The target is a GAD-like domain-containing protein from Clostridium estertheticum.

Target sequence: MESKDFVVKEQVNINIIEKYKGKVPNQVVEVWGKYGFGSIKNGYLRIVNPDRYMEILEETYVRYELAIPLFTTAMGDIIVWEDGYLMILNFRKNEVNVVGGDCEFIIKILGVLCLNCWDNYIINRLTHYSVSC

Starting nanobody, numbered sequentially: EVQLVESGGGLVQAGGSLRLSCAASGRTDMIVEMGWFRQAPGKERTFVARITWYSGRTYYADSVKGRFTISRDNAKNTVYLQMNSLKPEDTAIYYCAAEKILTLRLSYTYWGQGTQVTVSS

In silico complex, binder last:
């Protein structure tokens, strides 16, 4: 199923899949295979190749060794998978927020690619992520 | 708001062990991370170990890996530092620290008064 809001920027290759399989939720790997890396809703959310963000994390984030960047936002956040949790790195406030430790949030992000319901749910989670903690 | 009290310091011979405790009291319901730092005479305070509250993940300075273990008791709002195979260079005042907001770099708002650890050769 295809979403009109997703713009592919980079196709995934097998090396990335093998490198991160078992280290991120399987749903993320499935998304990489189905959609690749790219932007959603004119760049509001990006699904990123983790390898392209590791240097930035090493320079900016104290827990970079356990963090795998999966998404970025138009506000400049990086969302990482870290030790079983999604963490939002908010560079504007110098804060890190724990969003959750299950795949339900990821599944809903990916389900929104096929439906118009993602705006309210995803925006609320990304703009008000501290309330889920 | 949050008060931290360290205990368990003392004098020990090289190769010995000590267990430090840090009890947190006051408004502790939102603590997200606690850790231990140390300051040797004439030196800057340096990181030793920390533990995240939400996952229990532990982190250590390279100089103490394999010798020190940080742990927690959530029911008592207490963290511990088990220090084994102590060396004279471990001599320092050990400080407990806590934080309610994770930041991109290490940042701790609440600090204890410290407990002295002296390791004699």
């Amino acid at each position: 199923m295809e979403s009109k809001d997703f713009v592919v920027k980079e196709q995934v290759n097998i090396n990335i899949i093998e490198k991160y399989k078992g280290k991120v939720p399987n749903q993320v790997v499935e998304v990489w295979g189905k959609y690749g890396f790219g932007s959603i809703k004119n760049g509001y959310l990006r699904i990123v190749n983790p390898d392209r963000y590791m240097e930035i994390l090493e320079e900016t984030y104290v827990r970079y060794e356990l963090a795998i960047p999966l998404f970025t936002t138009a506000m400049g956040d990086i969302i990482v998978w870290e030790d079983g949790y999604l963490m939002i790195l908010n560079f504007r406030k110098n804060e890190v927020n724990v969003v959750g430790g299950d795949c339900e949030f990821i599944i809903k992000i990916l389900g929104v690619l096929c439906l118009n319901c993602w705006d309210n749910y995803i925006i609320n989670r990304l703009t008000h992520y501290s309330v889920s903690c | 708001e949050v008060q931290l009290v360290e205990s368990g310091g003392g004098l020990v011979q090289a190769g010995g062990s000590l267990r430090l405790s840090c009890a947190a009291s006051g408004r502790t319901d939102m603590i997200v991370e606690m850790g231990w730092f140390r300051q040797a005479p004439g030196k800057e305070r340096t990181f030793v170990a920390r533990i995240t509250w939400y996952s229990g993940r532990t982190y250590y300075a390279d100089s103490v890996k394999g010798r020190f273990t940080i742990s927690r008791d959530n029911a008592k709002n207490t963290v511990y530092l088990q220090m084994n195979s102590l060396k004279p260079e471990d001599t320092a005042i050990y400080y407990c620290a806590a934080e309610k907001i994770l930041t991109l770099r290490l940042s701790y708002t609440y600090w204890g008064q410290g407990t002295q650890v002296t390791v004699s050769s």

Every structure and binding effect described here is predicted by computation, not measured.

## Round 1: Thr52Asn

Thr52Asn, in CDR2, has a strongly negative predicted effect. Thr52 makes no lasting contact with the target, yet with Asn the nanobody cannot be placed reliably. The contacts do not explain this, and the starting sequence remains the working design.

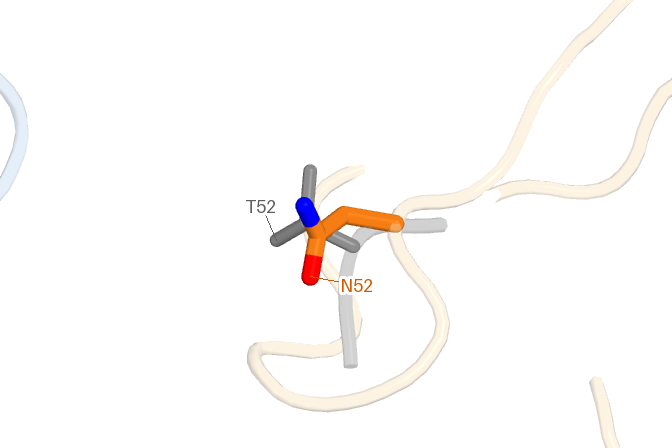
Thr52Asn, old side chain gray and new orange, with no target residue (blue in other close-ups) near enough to draw. Throughout, dashed lines are the polar contacts of just the one model drawn; some don't hold up in repeat predictions, and the text doesn't count them.

## Round 2: Tyr59Val and Leu102His

With Tyr59Val in CDR2 and Leu102His in CDR3, the modelled interface deteriorates sharply. Tyr59 lies against target Arg63 and Leu66, while Leu102 rests on target Val96 and pairs with its backbone. The variant has no dependable pose and is dropped. Either mutation could cost nonpolar contact, but their effects cannot be separated here.

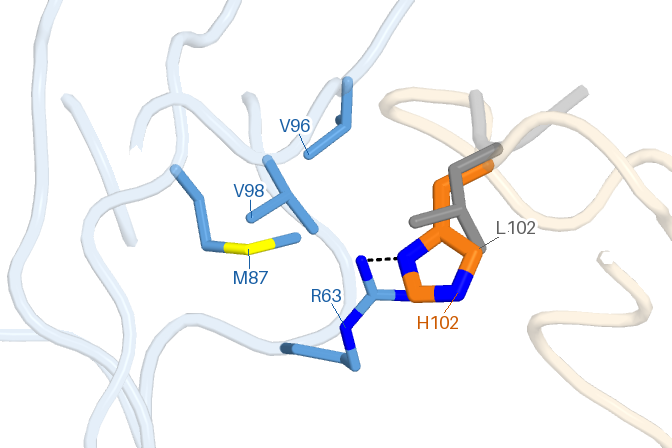
Leu102His with target Arg63, Met87, Val96 and Val98.

## Round 3: Tyr59Ser

Tyr59Ser scores below the working design. Again no convincing pose emerges, so Tyr stays. Serine, like valine, is probably too short to replace the ring against target Arg63 and Leu66.

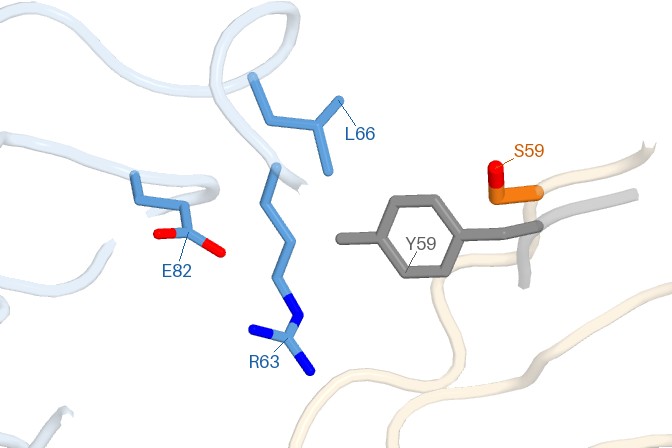
Tyr59Ser with target Arg63, Leu66 and Glu82.

## Round 4: Ile101Leu and Thr103Asn

The predicted effect of Ile101Leu with Thr103Asn, both in CDR3, is positive, and the pair is kept. Ile101 touches target Glu95, whereas Leu101 sits against target Tyr61, Arg63 and Val96. Asn103 settles on target Asn94, which threonine only grazes.

The whole pose shifts. Binder Met30 reaches target Val96, binder Val32 meets target Arg63, and binder Glu99 forms a salt bridge with that arginine, which no longer has the like charge of binder Arg50 nearby. In exchange, binder Tyr54 loses its backbone hydrogen bond to target Tyr85, and binder Arg57 leaves target Leu66. Better surroundings for Arg63 may explain the gain, though neither mutation can be credited alone.

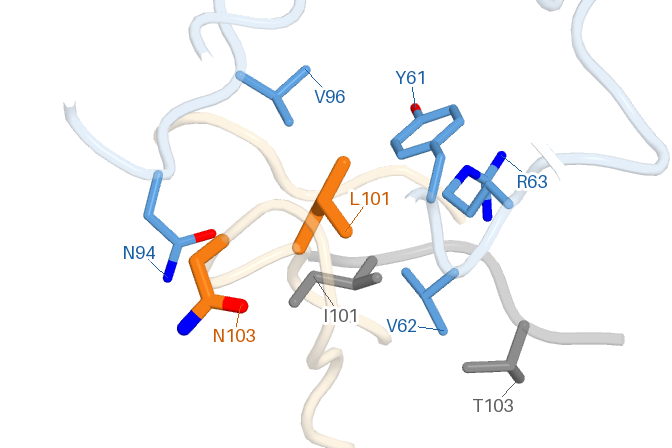
Ile101Leu and Thr103Asn, the old binder laid onto the new pose, with target Tyr61, Arg63, Asn94 and Val96.

## Round 5: Tyr108Glu

Tyr108Glu, in CDR3, improves the modelled interface and is carried forward. Neither side chain holds a steady contact with the target. Binder Ser55 gains a hydrogen bond to the backbone of target Asp83, but the contacts do not show how the mutation brings this about.

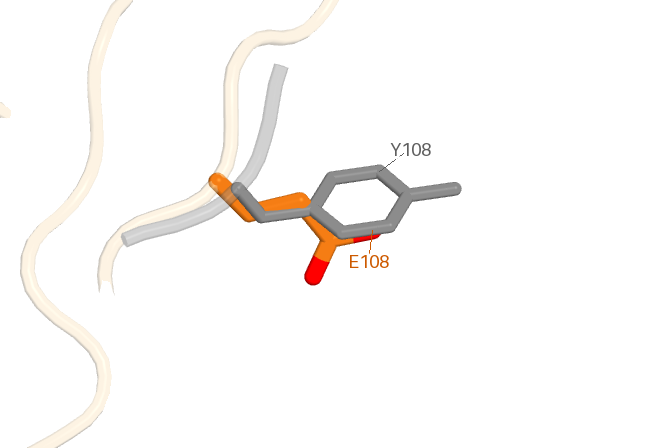
Tyr108Glu, with no target residue near enough to draw.

## Round 6: Thr52Asn

Tried on this new background, Thr52Asn scores above the working design and joins it. By now Thr52 rests against target Asp83; asparagine keeps that contact and adds a hydrogen bond. The contrast with round 1 suggests that the amide helps only once the pose offers it a partner.

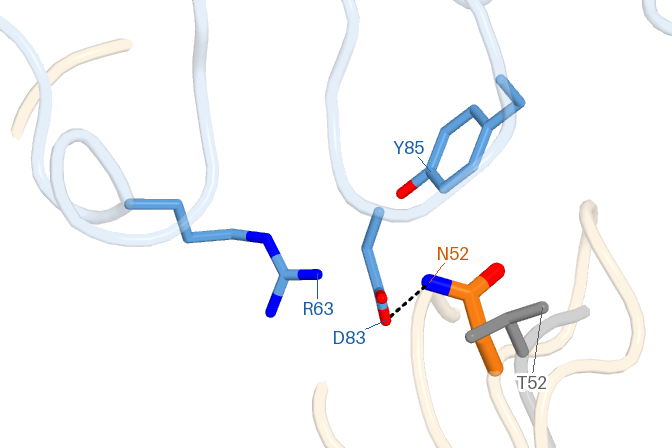
Thr52Asn with target Arg63, Asp83 and Tyr85.

## Round 7: Ser55Lys

Ser55Lys, in CDR2, scores far below the working design. Serine touches target Gly84 and hydrogen-bonds to the backbone of target Asp83. Lysine stretches across target Gly84, Tyr85 and Asp102 but forfeits that bond, and binder Arg57 stops packing against Asp83. A close fit to this loop seems to matter more than reach, and Ser stays.

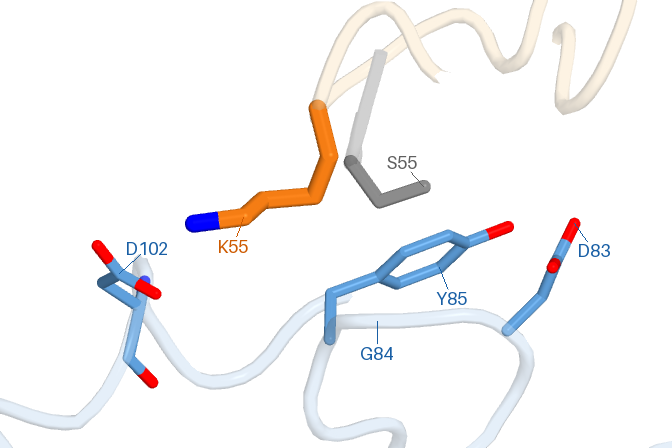
Ser55Lys with target Asp83, Gly84, Tyr85 and Asp102.

## Round 8: Arg105Lys

For Arg105Lys, in CDR3, the predicted effect is about neutral. Both cationic residues hydrogen-bond to the backbone of target Glu59, which may make them interchangeable. Lysine's added contact with target Thr60 brings no clear benefit, so Arg remains.

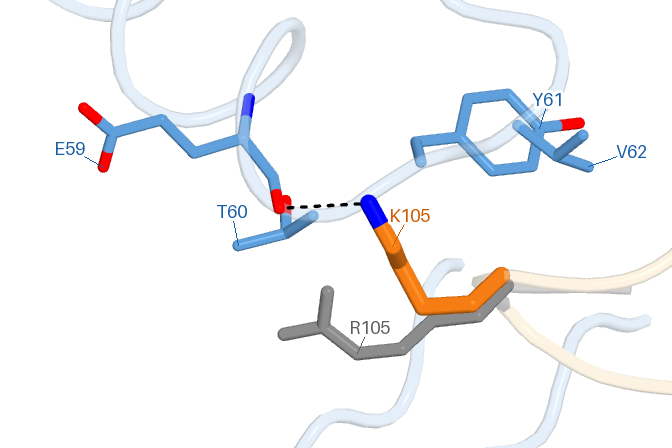
Arg105Lys with target Glu59, Thr60, Tyr61 and Val62.

## Round 9: Asn103Ser

Asn103Ser leaves the modelled interface about as good as before and is not adopted. Asparagine leans on target Asn94, while serine only brushes target Val62, Asn94 and Val96. That packing apparently adds little, hinting that Leu101 matters more in round 4.

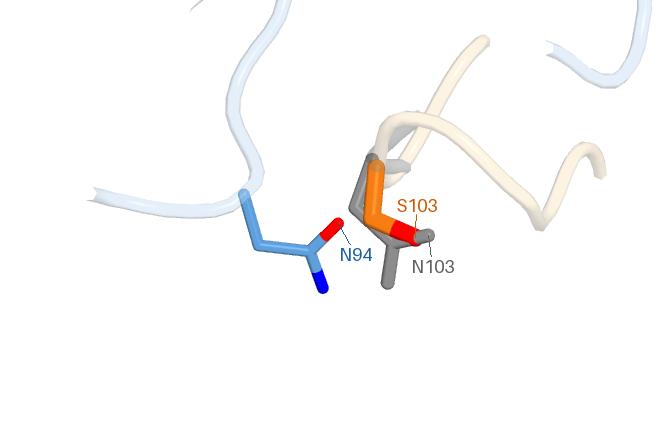
Asn103Ser with target Asn94.

## Round 10: Leu104Trp

The modelled interface deteriorates badly with Leu104Trp in CDR3. Leucine nestles among target Leu89, Phe91, Asn94 and Val96, its backbone hydrogen-bonded to target Val62 and Asn94. Tryptophan still bonds to both, but trades Leu89 and Val96 for target Thr60 and Tyr61, and binder Arg105 loses its bond to target Glu59. The indole is probably too bulky for this hydrophobic patch, and Leu is retained.

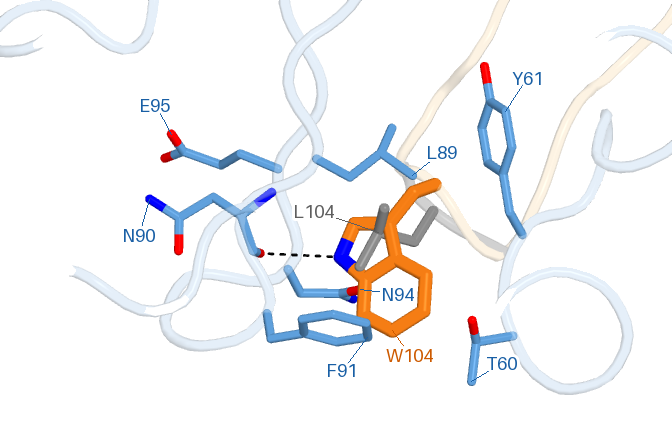
Leu104Trp with target Thr60, Tyr61, Leu89, Phe91 and Asn94.

## Round 11: Leu104Met

Leu104Met scores roughly level with the working design, which keeps Leu. Methionine gives up target Val96 and adds Thr60 and Glu95, but holds on to target Leu89 and Phe91, with backbone bonds to Val62 and Asn94. A flexible chain of about leucine's size seems to fit where a rigid double ring does not.

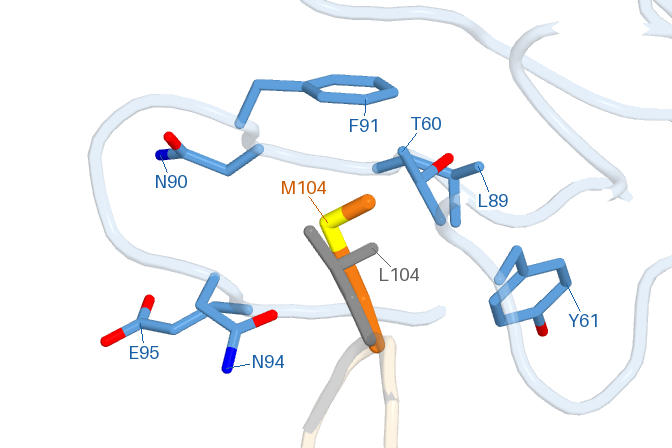
Leu104Met with target Thr60, Leu89, Phe91, Asn94 and Glu95.

## Round 12: Tyr54Ile

Tyr54Ile, in CDR2, has little predicted effect and is not kept. Both side chains cover target Tyr85 and Val98, while binder Met30 swaps target Asn97 for Met87. Nonpolar bulk appears sufficient here, with or without a ring.

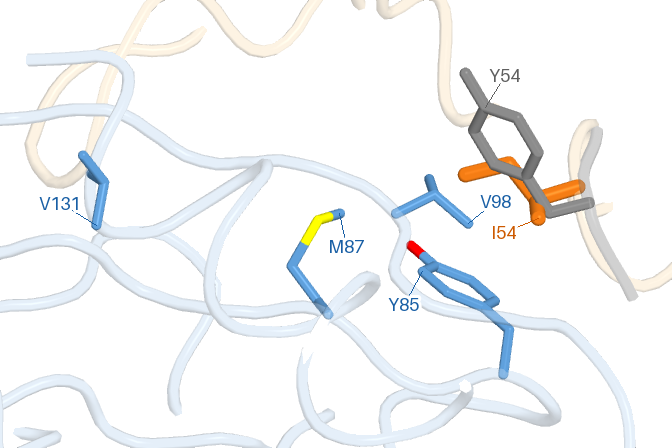
Tyr54Ile with target Tyr85, Met87, Val98 and Val131.

## Round 13: Glu99Leu and Asn103Leu

Together, Glu99Leu and Asn103Leu in CDR3 have a strongly negative predicted effect and are discarded. Glu99 pairs with target Arg63 and Asn103 touches target Asn94, but the variant yields no trustworthy pose. Losing the salt bridge is the likelier cause, since position 103 tolerates serine, although leucine there may also do harm.

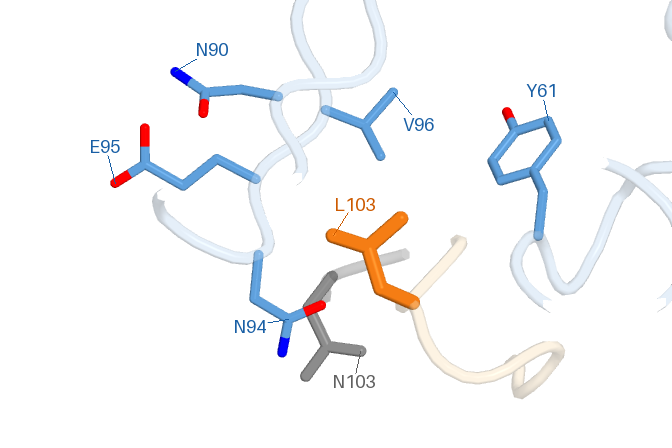
Asn103Leu, the variant laid onto the earlier design's pose, with target Tyr61, Asn94, Glu95 and Val96.

## Round 14: Ser55Met and Leu106Tyr

Ser55Met in CDR2 with Leu106Tyr in CDR3 scores far below the working design, so neither is kept. Position 106 only skims target Val62 either way. Methionine still touches target Gly84 but lacks serine's bond to the Asp83 backbone. Binder Glu33 also loses its salt bridge to target Arg63, and binder Arg57 its packing on Asp83. The resemblance to round 7 points to position 55 without proving it.

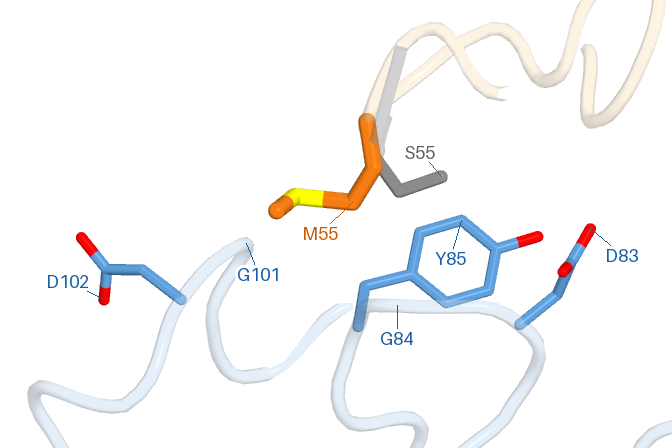
Ser55Met with target Asp83, Gly84, Tyr85, Gly101 and Asp102.

## Round 15: Arg105Gln

With Arg105Gln, the modelled interface holds about steady, and Arg stays. Glutamine hydrogen-bonds to target Asn94 instead of the Glu59 backbone, while binder Leu104 loses its own bond to Asn94 and gains contact with target Tyr61. The exchanges seem to balance, suggesting that positive charge is dispensable here.

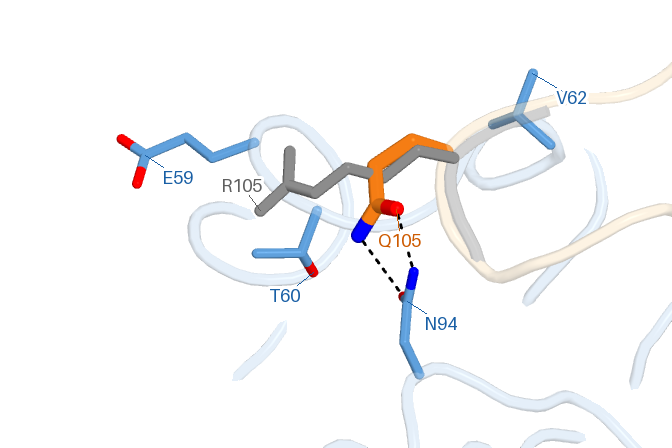
Arg105Gln with target Glu59, Thr60, Val62 and Asn94.

## The resulting design

The best design is that of round 6, carrying Thr52Asn, Ile101Leu, Thr103Asn and Tyr108Glu. It scores far above the start, and its interface is predicted with confidence.

Final sequence: EVQLVESGGGLVQAGGSLRLSCAASGRTDMIVEMGWFRQAPGKERTFVARINWYSGRTYYADSVKGRFTISRDNAKNTVYLQMNSLKPEDTAIYYCAAEKLLNLRLSETYWGQGTQVTVSS

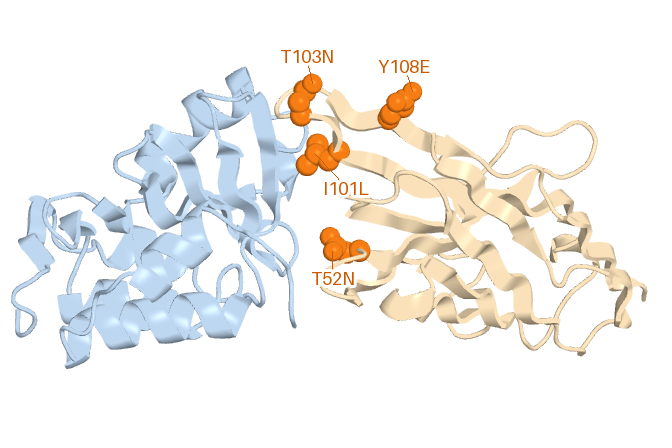
The final complex, target pale blue and binder pale orange, with side chains that differ from the start as orange spheres.

## What this target wants

The predictions favor a binder that surrounds target Arg63 with acidic partners, Glu33 and Glu99, and nonpolar ones, Val32 and Leu101. They also favor a medium-sized hydrophobic residue, Leu or Met, at binder position 104, resting on target Leu89 and Phe91 with its backbone paired to target Val62.

At target Asp83, the preferred arrangement is polar: hydrogen bonds from binder Asn52, Ser55 and Tyr59, and a salt bridge from binder Arg57. Asn52 appears useful only when the pose brings Asp83 within reach. Binder Met30 and either Tyr or Ile at 54 cover the target strands around Val98 and Tyr85, while binder positions 103 and 105 accept the polar alternatives tried.

The predictions argue against tryptophan at binder position 104, long side chains at 55 and small ones at 59. Removing the acid at 99 also looks risky, though that evidence comes only from a double mutation.